# Minibinder replacements against an Hpt domain-containing protein

The target was an Hpt domain-containing protein from Roseobacteraceae.

Target sequence: MCRQISRSPLQRLLVAIGGGRDDLDELRSEYLSMAPELVQRLIGAHARGDLETLRITAHELKYNARDFGAEDLADLCEALERRARQGADIDRGELDKIAAAEENARVLLARLDLSDV

Starting minibinder sequence: GEETEEERRRRRRRRRMAAKILARHFEDDVEEIKEEVKSPEEIEERVEAAKEEVVDALKEQLGEELEEEDVEFLEELAEEIVEKVLR

A model of the two together, with the target as the first chain:
Amino acid sequence: MCRQISRSPLQRLLVAIGGGRDDLDELRSEYLSMAPELVQRLIGAHARGDLETLRITAHELKYNARDFGAEDLADLCEALERRARQGADIDRGELDKIAAAEENARVLLARLDLSDV
Amino acid sequence: GEETEEERRRRRRRRRMAAKILARHFEDDVEEIKEEVKSPEEIEERVEAAKEEVVDALKEQLGEELEEEDVEFLEELAEEIVEKVLR
């Protein structure tokens, strides 16, 4: 099933910033630039065994994904954050799922018509 | 070239929006800490750590555009959140 962007978080984000859809569009552009960089940081931290950077980065991506309604990505990041906090073993496959979810969300979010929000 | 007044206002608004968003993330963390942690001492420790992390995130997001007032603004929001949630 194709994953979608939830719109209710976008409505809450718009209210929270007290702005218009131009402001939301700017925030979307910043997210689209930042999210892939955060995924690369996760991959690097995992390769180094740096659980603290992994936890912090997963936490950051989780919230940014939630802000923009990328709920599958956010759920994966939350699971990764929890595993890193517990010192659990984390395999590369978990990161590959996050990278795929980020790419999917990025494509959908880039095409979303913000006037529908 | 020199930044126009309109460009300066737009950049300041962007920085303020970043701080407001990070404050919301912090509020969610404080709510979770309140629900999951029993010890008042551990709550204070976890909340302070979360505040440091969100301030660091603001500094990273804004980079060279960061101004001292941005950190002060986020910290004021964070104090209001702590009072609201932990009261």

All structures and binding effects described here, however plausible, were computed rather than measured.

## 1. Ala57Glu and Gln61Arg

Ala57Glu and Gln61Arg, both in the binder's second helix, improved predicted binding over the starting design. Gln61 had only grazed target Met34 and Glu60, whereas the longer Arg61 hydrogen-bonded to target Asn64. Ala57 had no lasting contact, and Glu57 lay against target Glu60 despite their shared negative charge. The hydrogen bond was a plausible source of the gain, though neither replacement was tried alone. This candidate became the template, the best design so far and the basis for further replacements.

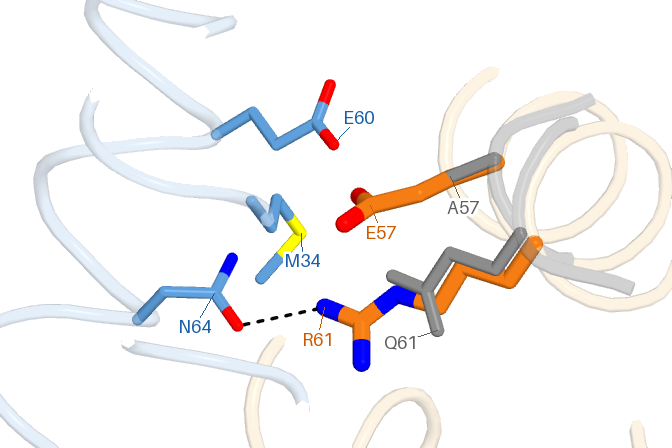
Gln61Arg and Ala57Glu, with old side chains in gray, new ones in orange, and target Met34, Glu60 and Asn64 in blue. Only one of the repeated predictions is pictured each time, with dashes for its possible hydrogen bonds; the text follows the consensus of the predictions, so the two can differ.

## 2. Met17Phe, Glu36Tyr and Arg46Tyr

With Met17Phe, Glu36Tyr and Arg46Tyr, the modelled interaction became much weaker. The candidate could not be placed reliably on the target. In the template's first helix, Met17 rested against target Ile17 and Asp23, and Glu36 formed a salt bridge with target Arg82. Arg46, in the second helix, sat near the similarly charged target Arg85. Neutral tyrosine could not keep the salt bridge, and a rigid ring may have fitted position 17 less well than flexible methionine.

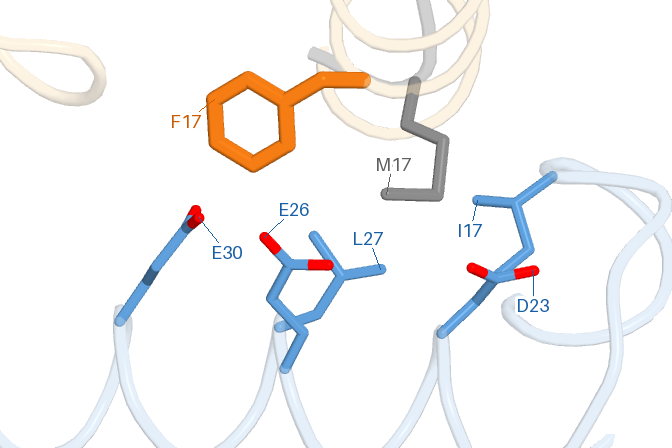
Met17Phe overlaid on the template's pose, with target Ile17, Asp23, Glu26, Leu27 and Glu30.

## 3. Gly1Asn and Asp28Glu

Predicted binding was essentially unchanged by Gly1Asn and Asp28Glu, and neither was kept. Position 1, at the binder's N-terminus, had no stable contact with either side chain. In the first helix, Glu28 preserved the aspartate's contact with target Tyr63 and reached target Arg66 to form a salt bridge. That pair may have added little because exposed charges are already well stabilized by water.

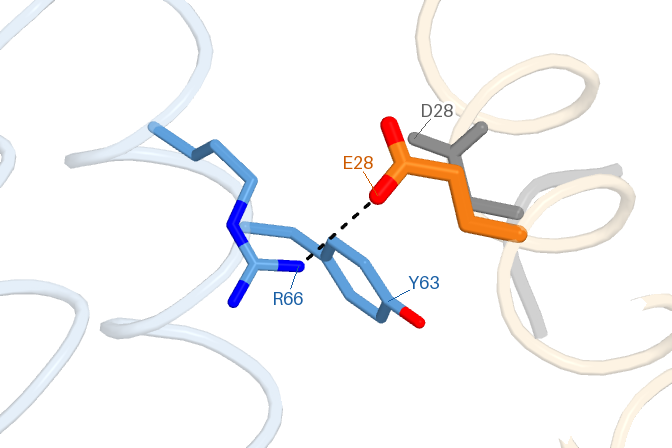
Asp28Glu with target Tyr63 and Arg66.

## 4. Met17Trp and His25Met

The candidate carrying Met17Trp and His25Met in the first helix was predicted to bind far more weakly. No dependable pose emerged. In the template, His25 lay against target Tyr63 and Asp67 and hydrogen-bonded to the aspartate, a bond that methionine's side chain could not supply. Tryptophan also brought considerable bulk to the spot where Met17 had met target Ile17 and Asp23. Either change could have been responsible.

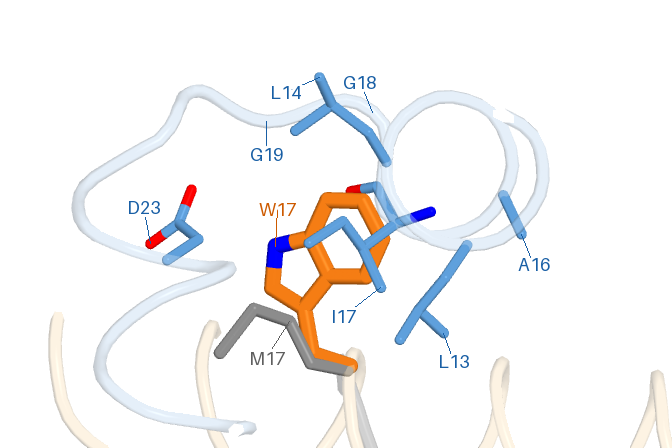
Met17Trp overlaid on the template's pose, with nearby target residues including Leu13, Ala16, Ile17 and Asp23.

## 5. His25Phe, Glu57Ile and Glu60Pro

His25Phe, Glu57Ile and Glu60Pro sharply reduced predicted binding. The arrangement of the complex was left uncertain. Phenylalanine retained a ring at position 25 but lacked the nitrogens needed to hydrogen-bond to target Asp67. In the second helix, isoleucine replaced the glutamate beside target Glu60, and proline replaced the salt-bridge partner of target Arg41. Having no backbone amide hydrogen, proline may also have distorted that helix.

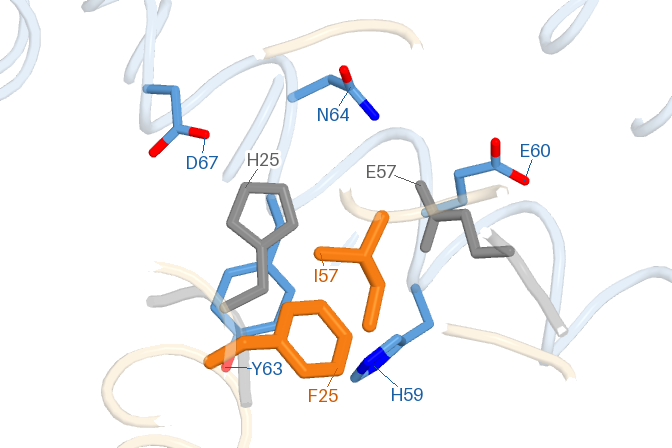
His25Phe and Glu57Ile with target His59, Glu60, Tyr63, Asn64 and Asp67.

## 6. Met17Phe, Arg24Gln and Glu57Asn

A much weaker modelled interaction followed Met17Phe, Arg24Gln and Glu57Asn. Phe17 still touched target Ile17 but lost methionine's contact with target Asp23. Further along the first helix, Arg24 had leaned on target Ala16, close to the positive target Arg12, while Gln24 merely brushed Arg12. Asn57 left target Glu60 and only skimmed target His59 and Tyr63. Relief from like charges apparently did not make up for the looser fit.

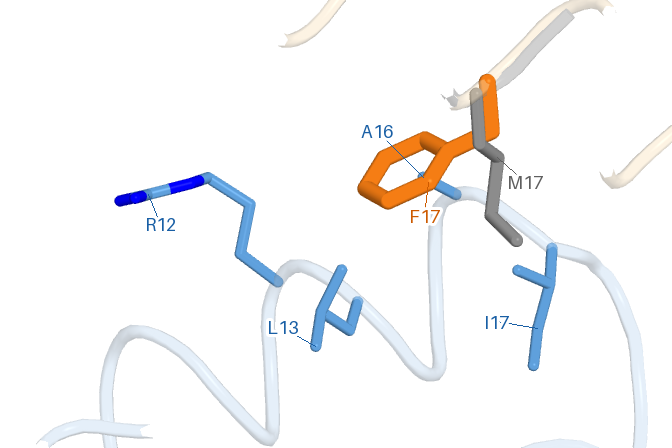
Met17Phe with the old binder overlaid on the new pose, beside target Arg12, Leu13, Ala16 and Ile17.

## 7. Arg14Tyr and Glu53Leu

Predicted binding fell steeply with Arg14Tyr and Glu53Leu. In the template, Arg14 in the first helix formed a salt bridge with target Glu30, and Glu53 in the second formed one with target Arg55. Neither uncharged substitute found a lasting contact, and the binder adopted a different pose. This suggested that one or both charge pairs had helped hold it in register.

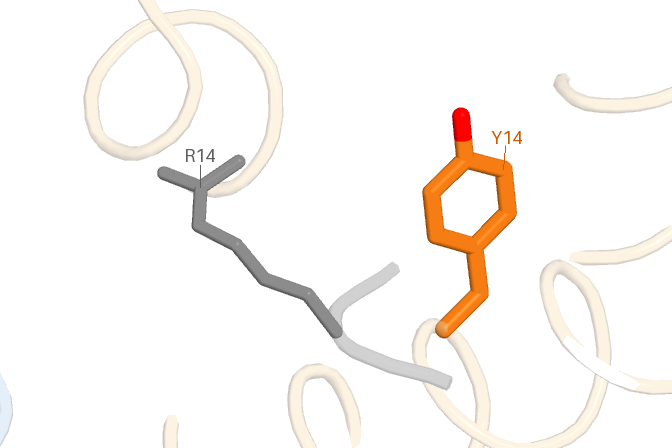
Arg14Tyr with the old binder overlaid on the new pose, with no target residue near enough to be drawn.

## 8. Arg14Glu, Asp29Glu and Arg61Thr

After Arg14Glu, Asp29Glu and Arg61Thr, the binder was predicted to bind much more weakly. Its position on the target was unresolved. The first replacement reversed the charge that had paired with target Glu30. Asp29, in the first helix, had hydrogen-bonded to target His59 and Tyr63, with a backbone hydrogen bond and close contact also tying it to the tyrosine. Glutamate's extra methylene may have upset that geometry, and Thr61 was probably too short to reach target Asn64.

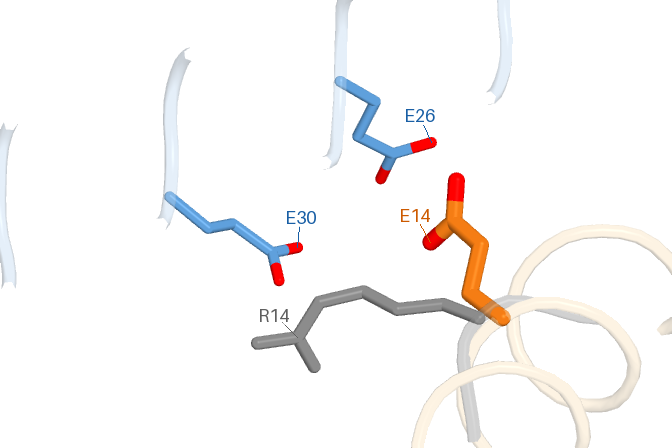
Arg14Glu overlaid on the template's pose, with target Glu26 and Glu30.

## 9. Arg14Glu, Glu53Val and Arg61Gln

Arg14Glu, Glu53Val and Arg61Gln made the modelled interaction far weaker. Glu14 lost the salt bridge to target Glu30 and sat near another acid, target Glu26, consistent with this patch preferring a positive partner. Val53 gave up the bridge to target Arg55 for a glancing contact with target His59. Returning position 61 to glutamine removed the hydrogen bond to target Asn64.

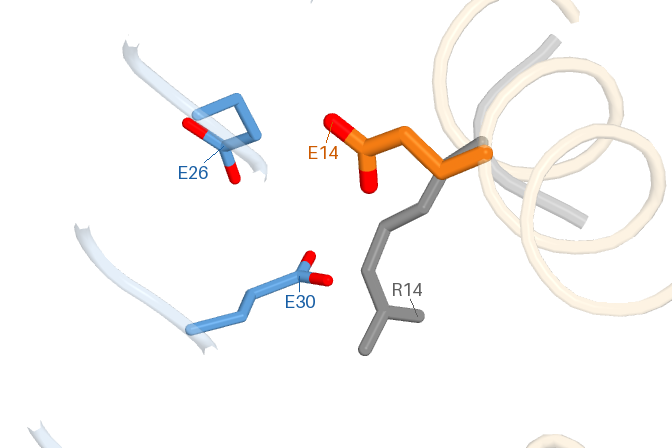
Arg14Glu with target Glu26 and Glu30.

## 10. Asp29Val, Glu57Ala and Glu60Asp

Combining Asp29Val, Glu57Ala and Glu60Asp greatly reduced predicted binding. No trustworthy complex was obtained. Valine had no polar side-chain atoms to offer target His59 and Tyr63, and its branched shape is poorly suited to a helix. Ala57 restored the starting residue, which had lacked a stable contact, while Asp60 shortened the acid that had paired with target Arg41. The individual effects could not be separated.

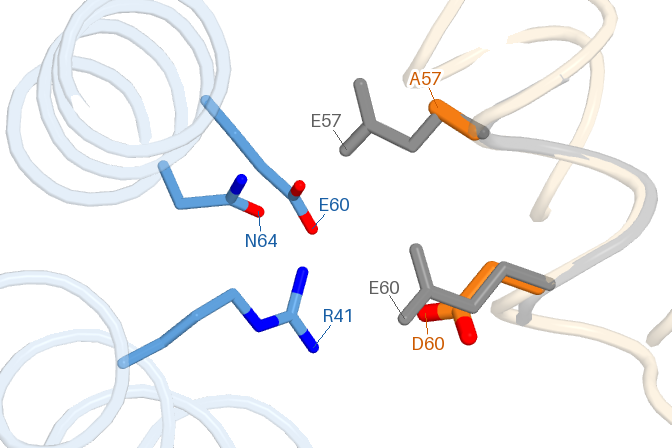
Glu60Asp and Glu57Ala overlaid on the template's pose, with target Arg41, Glu60 and Asn64.

## 11. Met17Leu, Lys20Glu and Glu57Asp

The modelled interaction weakened markedly with Met17Leu, Lys20Glu and Glu57Asp. Leu17 lay against target Ala16 and Ile17 but no longer against target Asp23. One turn along, Lys20 had lightly touched the same alanine and isoleucine, whereas Glu20 made no lasting contact. The shorter Asp57 also fell away from target Glu60.

The losses spread to untouched binder residues. Arg13 lost its salt bridge with target Asp23, and Ile21 separated from target Ile17 and Leu27. Even a chemically conservative change at position 17, or a charge reversal nearby, may have been enough to unseat this stretch of helix.

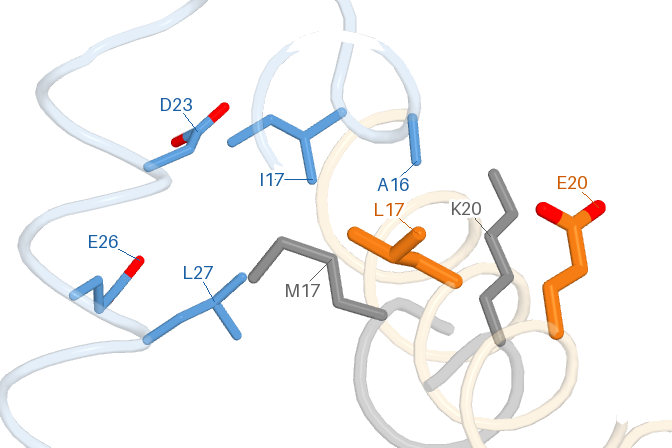
Met17Leu and Lys20Glu with target Ala16, Ile17, Asp23, Glu26 and Leu27.

## 12. Asp29Leu and Glu57Arg

Asp29Leu with Glu57Arg gave a candidate predicted to bind far more weakly. It did not settle into a credible pose. Arginine at position 57 might have been expected to complement target Glu60, but leucine could not reproduce the side-chain hydrogen bonding of Asp29 at target His59 and Tyr63. That loss may have hidden any benefit from the charge reversal.

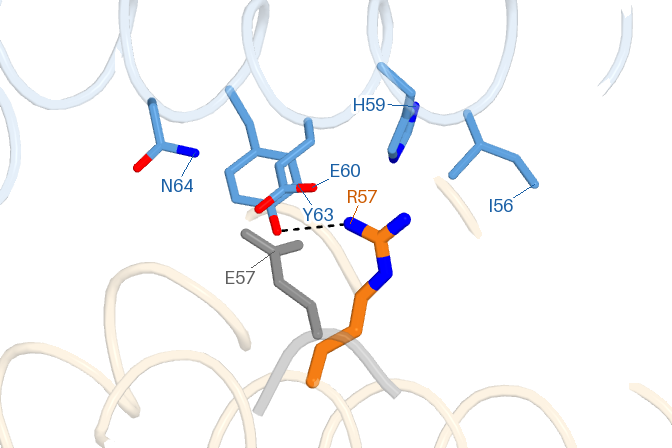
Glu57Arg with target Ile56, His59, Glu60, Tyr63 and Asn64.

## 13. Arg24Glu and Arg46Leu

Predicted binding was heavily reduced by Arg24Glu and Arg46Leu. The binder's placement became unreliable. Both arginines had been near positive target residues, Arg24 near Arg12 and Arg46 near Arg85, so removing them might have looked favorable. Arg24 had also touched target Ala16, but the template's contacts did not readily explain so large a decline.

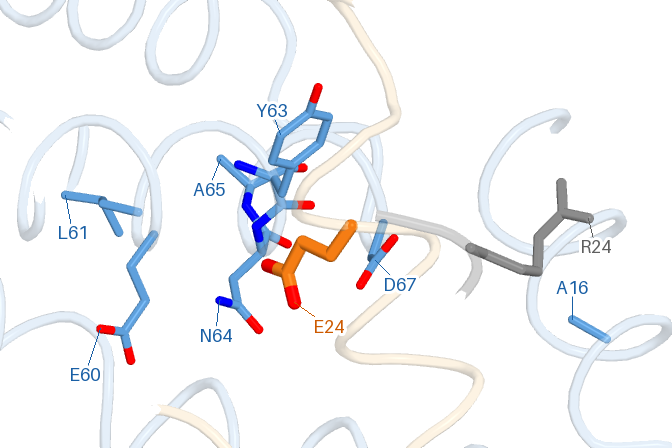
Arg24Glu overlaid on the template's pose, with target residues including Ala16, Tyr63, Asn64 and Asp67.

## 14. Asp28Tyr, Glu36Lys and Glu57Met

With Asp28Tyr, Glu36Lys and Glu57Met, the binder was predicted to bind much more weakly. Tyr28 stayed against target Tyr63, and Met57 stayed against target Glu60 without the charge conflict. Lys36, however, lost the salt bridge with target Arg82 and found no other partner. The charge reversal opposite an arginine was the likeliest cause, though it was not isolated.

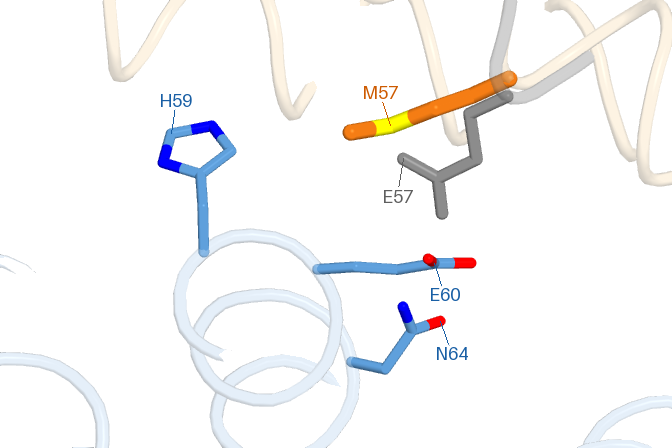
Glu57Met with target His59, Glu60 and Asn64.

## 15. Asp29Ser and Glu60Thr

Asp29Ser and Glu60Thr left the modelled interaction substantially weaker. Although serine can hydrogen-bond, Ser29 only brushed target His59 and Tyr63, where aspartate had been closely bonded. Thr60 lost the salt bridge with target Arg41 and gained nothing in return. Together with the glutamate, valine and leucine variants, this suggested that position 29 needed both aspartate's carboxylate and its particular length.

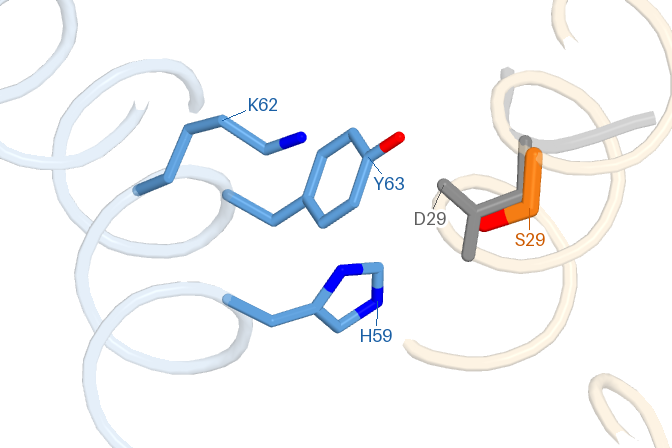
Asp29Ser with target His59, Lys62 and Tyr63.

## 16. Asp28Glu and Glu65Ala

Asp28Glu and Glu65Ala made no appreciable difference to predicted binding, and the template stood. Glu28 again kept the contact with target Tyr63 and added a salt bridge to target Arg66. Position 65, in a binder loop, had no stable target contact before or after. As in candidate 3, an extra charge pair did not translate into a predicted gain.

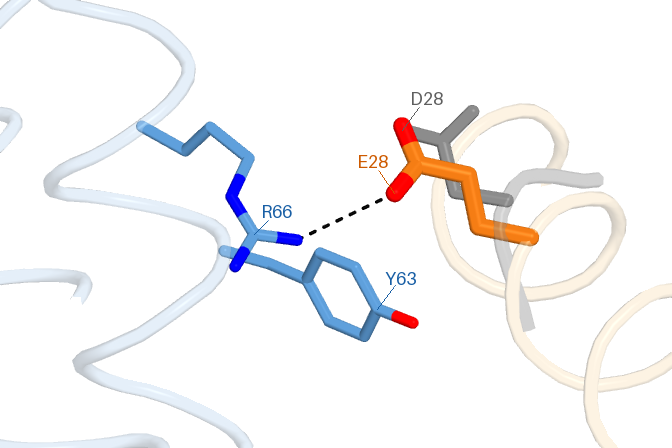
Asp28Glu beside target Tyr63 and Arg66.

## 17. Arg14Trp, Glu32Pro and Arg61Leu

A large reduction in predicted binding accompanied Arg14Trp, Glu32Pro and Arg61Leu. No convincing binding arrangement was found. Trp14 could not form a salt bridge with target Glu30, nor could Leu61's side chain hydrogen-bond to target Asn64. Glu32 had paired with target Arg82 while lying near the acidic target Glu78. Proline removed that charge and may also have kinked the first helix.

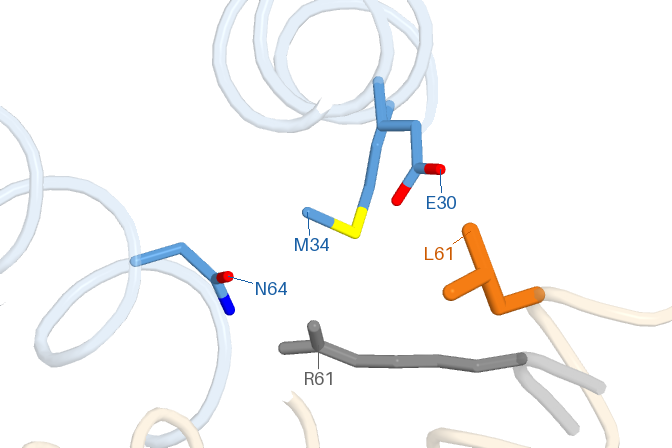
Arg61Leu overlaid on the template's pose, with target Glu30, Met34 and Asn64.

## 18. Ala19Ile, Ala49Glu and Glu60Arg

The candidate with Ala19Ile, Ala49Glu and Glu60Arg was predicted to bind more tightly. In the second helix, Glu49 formed salt bridges with target Arg55 and Arg85, despite the nearby target Glu52, where alanine had made no lasting contact. Position 60 swapped partners. Glutamate had paired with target Arg41 while lying near target Glu60, and arginine paired with target Glu60 while lying near target Arg41. Position 19, in the first helix, had no stable contact either way.

Elsewhere, binder Met17 gained contact with target Leu27, Lys20 with target Ile17, and Arg46 with target Arg85, while Arg24 left target Ala16. The Glu49 salt bridges and closer packing plausibly contributed, but no replacement could be credited alone. All three were carried forward.

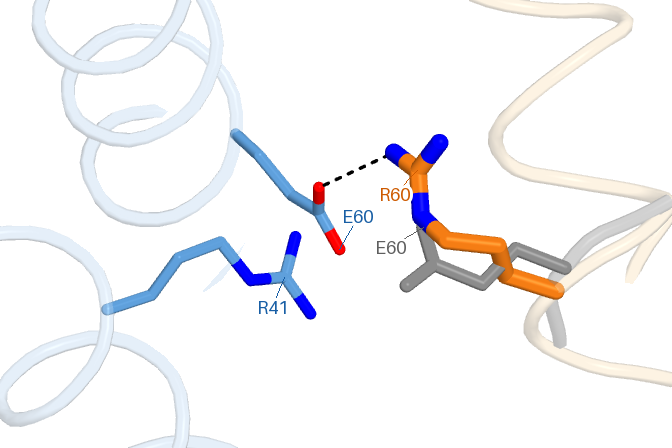
Glu60Arg with target Arg41 and Glu60.

## The resulting design and the target's preferences

Candidate 18 was the best design overall, with a confidently modelled interface and improved predicted binding over the start. It carried Ala19Ile, Ala49Glu, Ala57Glu, Glu60Arg and Gln61Arg.

Final sequence: GEETEEERRRRRRRRRMAIKILARHFEDDVEEIKEEVKSPEEIEERVEEAKEEVVDELKRRLGEELEEEDVEFLEELAEEIVEKVLR

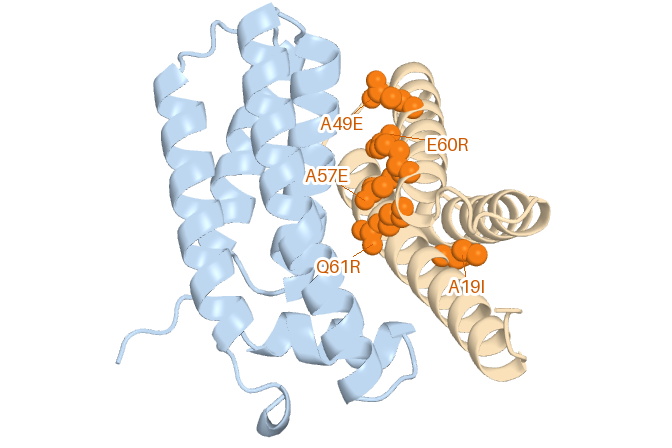
The whole final complex, with the target in pale blue, the binder in pale orange, and side chains that differ from the start as orange spheres.

Because replacements came in groups, the preferences at individual positions remained inferences. In the binder's first helix, the predictions favored Met17 and Ile21, with support from Lys20, against the hydrophobic patch of target Leu13, Ile17 and Leu27. They favored His25 and Asp29 for close, hydrogen-bonded contact around target His59, Tyr63 and Asp67. Complementary charges accompanied these: Arg13, Arg14 and Arg24 met target Asp23, Glu30 and Asp67, respectively, and Glu32 and Glu36 met target Arg82. Position 28 accepted either acid.

In the second helix, the predictions favored long polar side chains: Glu49 and Glu53 toward target Arg55, with Glu49 also reaching Arg85, Arg60 toward target Glu60, and Glu57 and Arg61 hydrogen-bonding to target Asn64. They disfavored designs with rings or leucine at position 17, substitutes for His25 or Asp29, lost or reversed charges at 14, 24, 36 or 53, or proline within a helix. Nearby like charges alone were a poor reason to replace a residue.